# Exploring a nanobody interface with a YCII-related protein

Our target is a YCII-related domain-containing protein from Actinomycetes.

Here is its sequence: MPFFAVHYTYSEATVPGRDTHRPRHRAWLADQLTAGALVTSGPYTDGSGALLLFRAESAEELRALLADDPFAREQLIDAVRIDEWLPVLGAFTD

And here is our starting nanobody: AVQLQASGGGFVQPGGSLRLSCAASGFTKPIYRMGWFRQAPGKEREFVSAININSGSTYYADSVKGRFTISRDNSKNTVYLQMNSLRAEDTATYYCAALLIPVEVRADNYDYWGQGTQVTVSS

Every structure and binding effect we discuss is a computational prediction, not a measurement.

## CDR1

We begin with P30→Q in the nanobody, numbering sequentially along each chain. This change is predicted to impair binding. The proline rests against the target's R73, whereas the glutamine mutant cannot be placed reliably on the target. Proline restricts the backbone, so it may contribute shape as well as contact. The starting design remains our template, the best design so far.

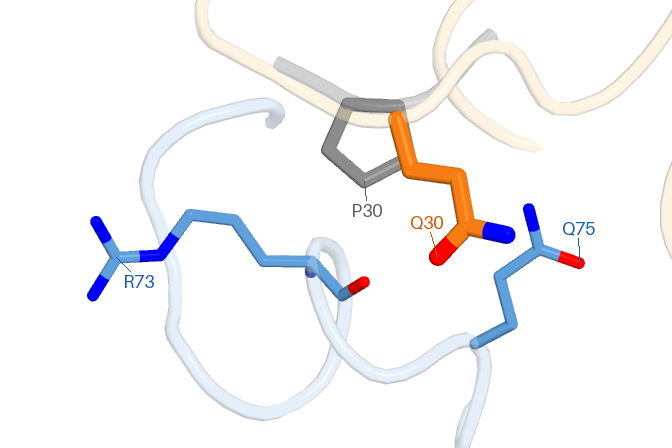
P30→Q near the target's R73 and Q75, with the old side chain gray, the new one orange and target residues blue. The close-ups each come from a single predicted structure, whose polar contacts are dashed; only those that persist from model to model count as bonds in the text.

Next door, I31→L comes out behind in the prediction. I31 hydrogen-bonds to the target's Q75 through its backbone. Leucine has the same backbone atoms, yet the docking becomes uncertain. Perhaps isoleucine's branch, which sits closer to the main chain, helps position the loop.

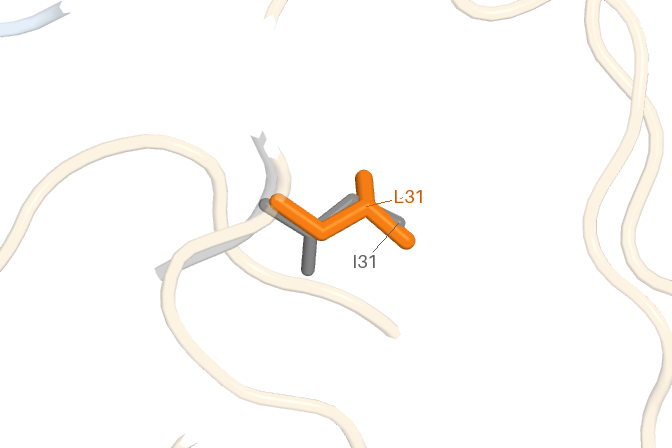
The I31→L change in CDR1.

With R33→L, the design ranks higher and becomes the template. Neither side chain makes a lasting contact with the target. Elsewhere, the binder's N54 loses its hydrogen bond to the target's Q75, and the binder's D111 meets the target's E60, another negative charge. These shifts don't explain the gain.

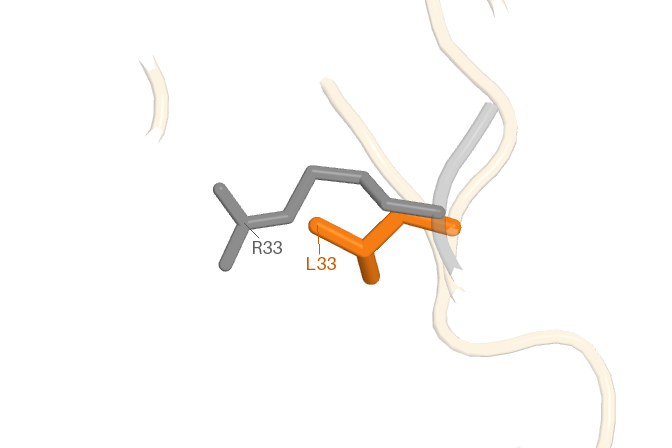
The R33→L change in CDR1.

## Across the binding loops

Now take two CDR3 changes together, I101→P and V103→Y. The pair is predicted to be very harmful. In the template, I101 lies against R63, L66 and A67 on a target helix, while V103 bridges that helix's R63 and V80 on a target strand. The mutant has no dependable placement. Proline could distort the loop and tyrosine could crowd it, but we can't separate them here.

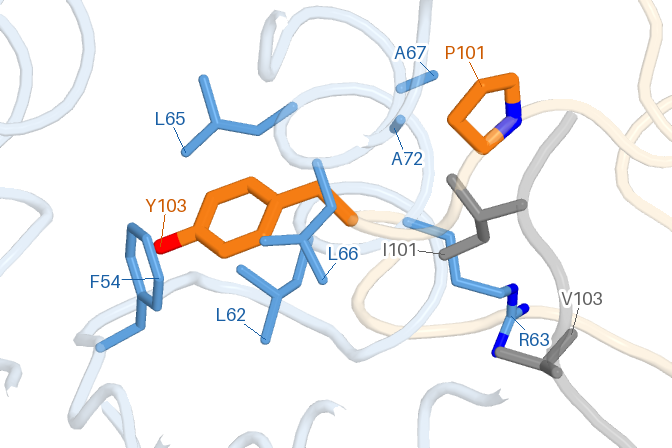
I101→P and V103→Y laid onto the template's pose, near target residues including R63, L66 and A67.

Combining K29→V in CDR1 with P102→Y in CDR3 ranks far lower. K29 normally touches the target's A67, forms a salt bridge with its D68 and hydrogen-bonds to the backbone of its A64. P102 lies along the target's I77 to V80, with a backbone-to-backbone hydrogen bond to V80. With both replaced, no clear binding mode emerges, and either change could be responsible.

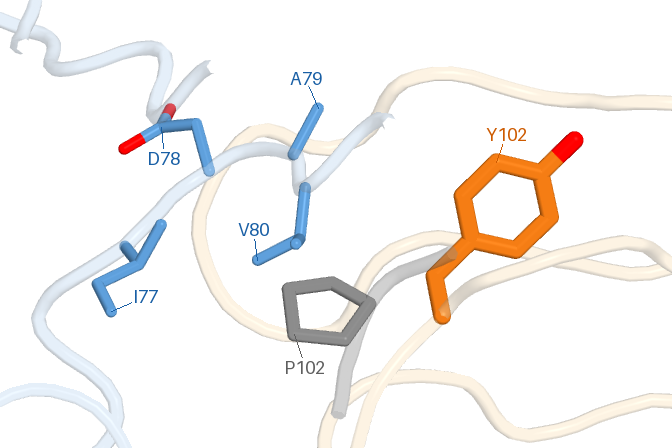
P102→Y beside the target's I77, D78, A79 and V80.

Pairing S55→D in CDR2 with L99→M in CDR3 is predicted to improve binding, so both join L33 in the template. Neither position holds a contact with the target, before or after. However, the binder's N54 regains its hydrogen bond to the target's Q75, and the binder's D111 leaves the target's E60. The benefit may be indirect, and we can't assign it to either change alone.

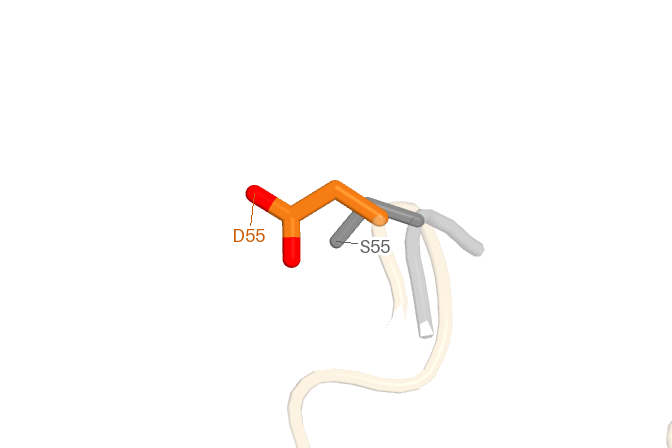
The S55→D change in CDR2.

## CDR3 against the helix and strand

The I101→M mutant is expected to be a much weaker binder. Methionine keeps the contacts with the target's R63, L66 and A67, and even reaches A72 and V80. But the binder's K29 fits less closely against the target's D68, as does its N54 against the target's Q75. A longer, more flexible side chain may disturb the surrounding fit, so touching more of the target need not help.

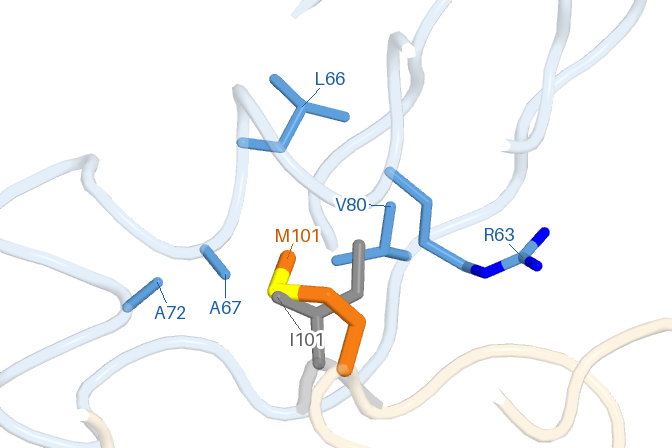
I101→M among the target's R63, L66, A67, A72 and V80.

One position earlier, L100→G ranks lower. Leucine covers the target's A67, and glycine has no side chain with which to do that. The binder's D111 also drifts toward the target's negative E60. Losing a small hydrophobic contact, and perhaps loosening the loop, could account for the result.

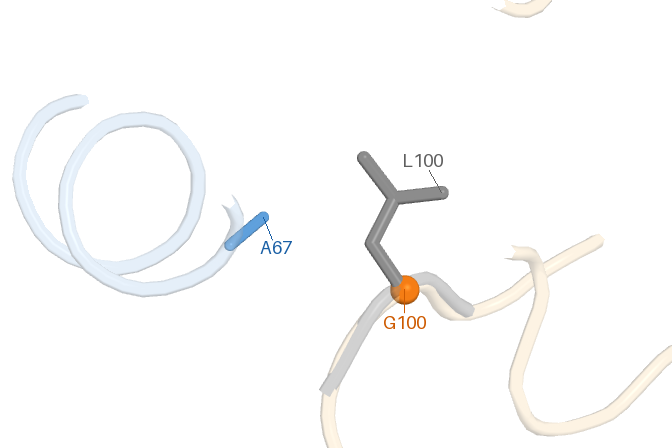
L100→G opposite the target's A67.

What about D111→W? It comes out far behind in the prediction. Aspartate forms a salt bridge with the target's R63, and with tryptophan the nanobody's position is unresolved. A large, neutral ring cannot supply the negative charge, which suggests that the charge pair matters, although bulk may also contribute.

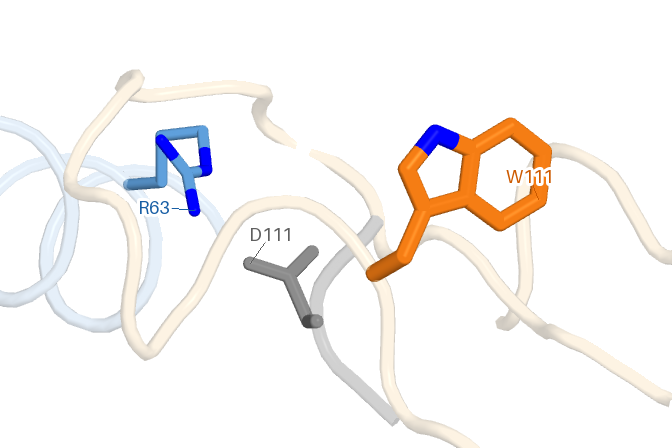
D111→W laid onto the template's pose, by the target's R63.

Making I101→V and P102→W together is predicted to impair binding severely. The original residues cover the target's helix at R63, L66 and A67 and its strand from D78 to V80, while the mutant finds no convincing arrangement. Valine shortens one side chain and tryptophan greatly enlarges the other. Either might spoil the fit.

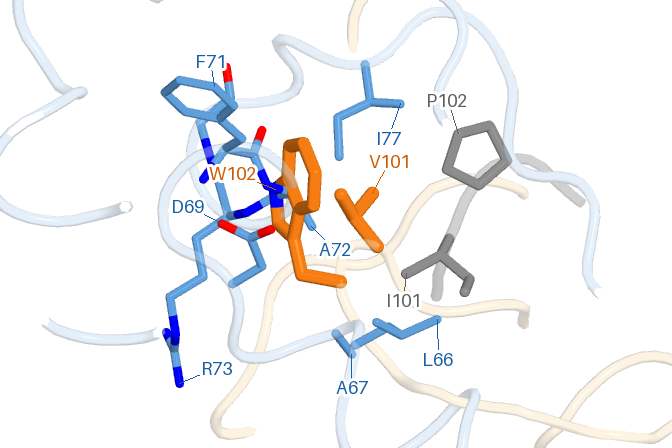
I101→V and P102→W laid onto the template's pose, near target residues including L66, A67, A72 and I77.

Further along CDR3, N109→S ranks much lower. Both asparagine and serine only graze the target's R63, and no other contacts shift. The contacts leave this large drop unexplained.

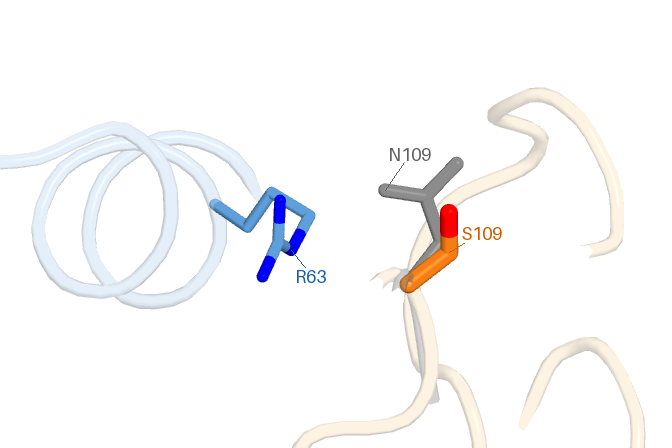
N109→S near the target's R63.

On its own, P102→S is predicted to be very harmful. Proline sits against the target's D78, A79 and V80, with its backbone bonded to V80. With serine, we get no trustworthy complex. Serine could make that backbone bond in principle, so the ring's rigidity and nonpolar surface probably matter.

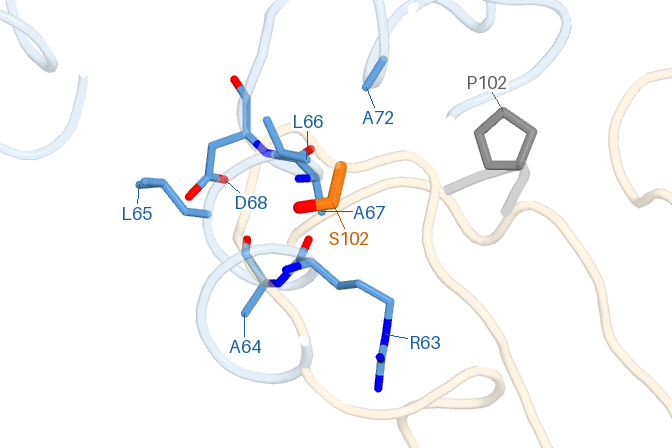
P102→S laid onto the template's pose, with the target's R63 to D68 and A72.

At the same position, P102→V falls far behind in the prediction. Again, a defined fit along the target's strand gives way to an uncertain one. Valine is nonpolar and close to proline in size, so hydrophobic bulk alone seems insufficient. That points toward the ring's geometry.

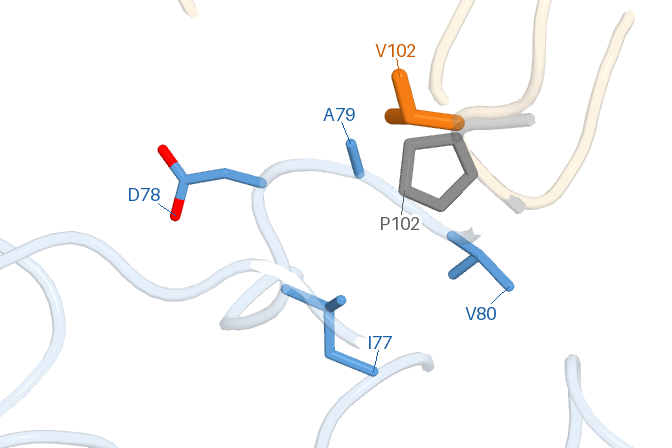
P102→V alongside the target's I77, D78, A79 and V80.

## CDR1 and CDR3 side by side

Back in CDR1, P30→W is expected to give a much weaker binder. Tryptophan trades proline's contact with the target's R73 for Q75, which it leans against and hydrogen-bonds to. The binder's N109 also gains a hydrogen bond to the target's R63. These additions apparently fail to offset leaving R73 or accommodating such a large ring.

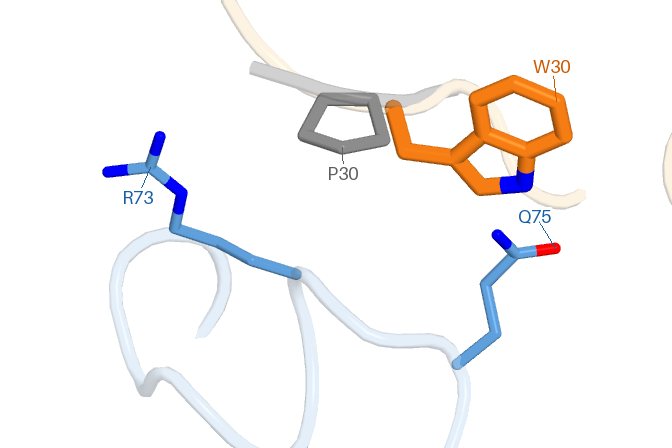
P30→W with the target's R73 and Q75.

In CDR3, V103→Y alone is predicted to impair binding greatly. Valine nestles between the target's R63 and V80, while tyrosine leaves the docking in doubt, plausibly because that space is too small. Tyrosine could therefore have been enough to spoil the earlier pair with I101→P, though that doesn't clear the proline.

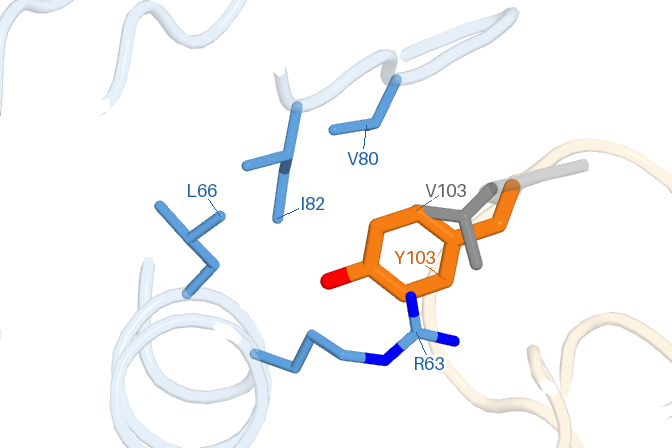
V103→Y among the target's R63, L66, V80 and I82.

The L100→W mutant ranks lower. Tryptophan keeps leucine's contact with the target's A67 and extends to A64. Meanwhile, the binder's K29 shifts its packing from the target's D68 to A64. With glycine also behind, a medium-sized hydrophobic side chain seems to suit this stretch of helix.

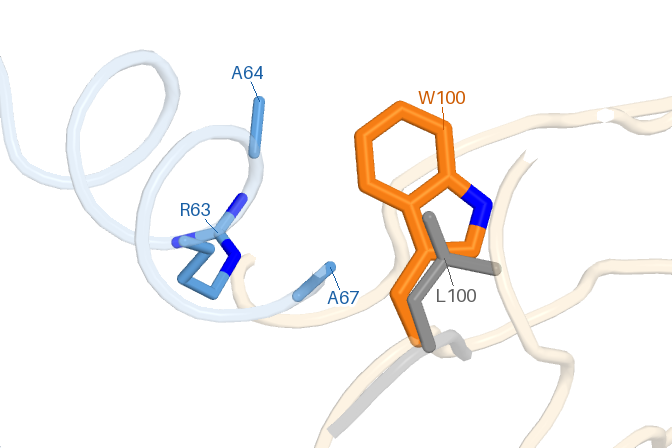
L100→W facing the target's R63, A64 and A67.

In CDR1, P30→D is predicted to be harmless but no real help, so the template keeps proline. Aspartate only brushes the target's R73. The binder also loses K29's packing against the target's D68 and N54's hydrogen bond to its Q75. Attraction to the positive R73 may compensate, something neutral glutamine and tryptophan cannot offer.

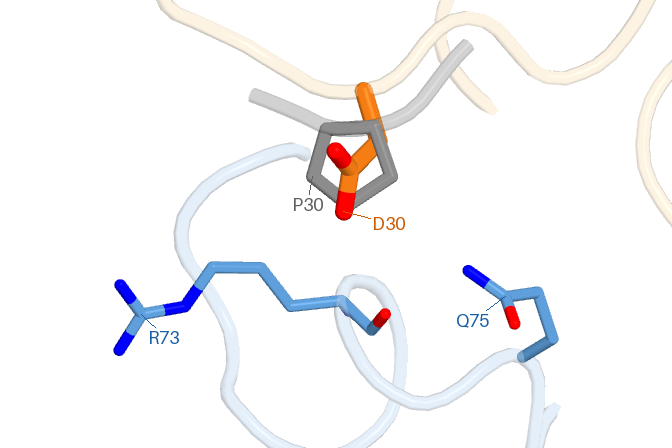
P30→D near the target's R73 and Q75.

## Along CDR3

Removing a hydroxyl with Y110→F is predicted to be helpful, and the template takes on this change. Tyrosine skims the target's R63, while phenylalanine has no persistent target contact. Its neighbor N109 gains a hydrogen bond to R63, although its other neighbor, D111, approaches the target's like-charged E60. The gain may come from a better arrangement of the loop around R63.

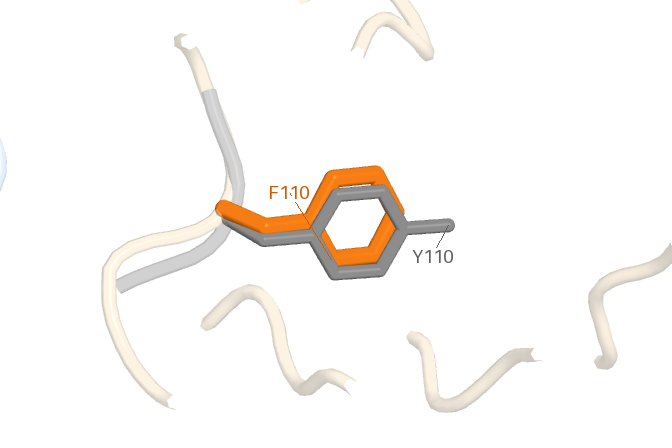
The Y110→F change in CDR3.

On this template, P102→N comes out behind in the prediction. Asparagine retains the backbone bond to the target's V80 and adds hydrogen bonds to the backbone of I77 and D78, but loses proline's snug fit there. Around the target's R63, the binder's V103 loses contact and N109 switches to a backbone hydrogen bond. Polar bonds seem to replace the ring only in part.

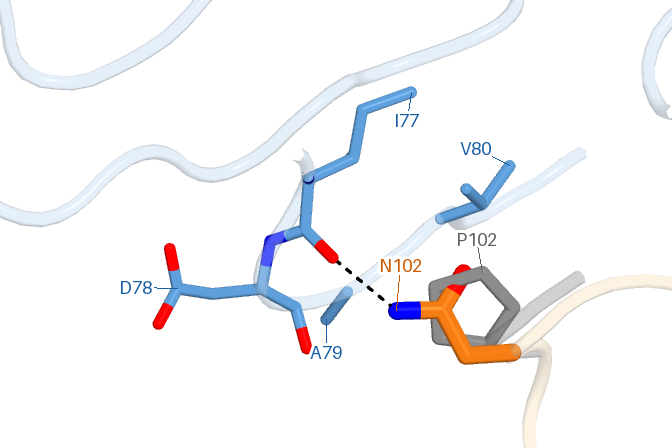
P102→N beside the target's I77, D78, A79 and V80.

## The whole interface

The best design overall carries R33→L, S55→D, L99→M and Y110→F. It is expected to be a far stronger binder than the starting nanobody, and its interface is predicted with confidence.

Here is its sequence: AVQLQASGGGFVQPGGSLRLSCAASGFTKPIYLMGWFRQAPGKEREFVSAININDGSTYYADSVKGRFTISRDNSKNTVYLQMNSLRAEDTATYYCAAMLIPVEVRADNFDYWGQGTQVTVSS

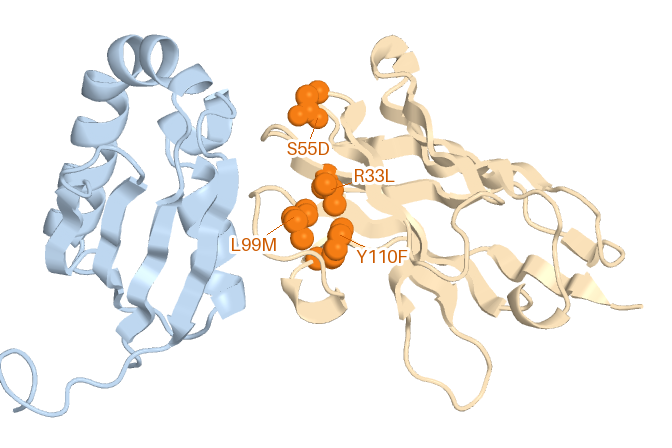
The final complex, with the target pale blue, the binder pale orange and side chains that differ from the start as orange spheres.

So what does this target want? The predictions favor a compact, nonpolar stretch of CDR3 spanning its helix and strand. In the binder, that means leucine at 100 and isoleucine at 101 against the helix, proline at 102 with its backbone bonded to the target's V80, and a small valine at 103 between helix and strand.

Around that core, they favor complementary polar groups. The binder's positive K29 pairs with the target's D68, and its negative D111 with the target's R63. Its asparagines at 109 and 54 hydrogen-bond to the target's R63 and Q75, respectively. At binder position 30, near the target's R73, proline and aspartate do about equally well.

The predictions argue against large aromatics at binder positions 30, 100, 103 and 111, against methionine at 101, against trimming L100 or N109, and against replacing P102, even when new contacts appear. They favor keeping the contact residues and adjusting nearby loop positions that have little or no direct contact with the target.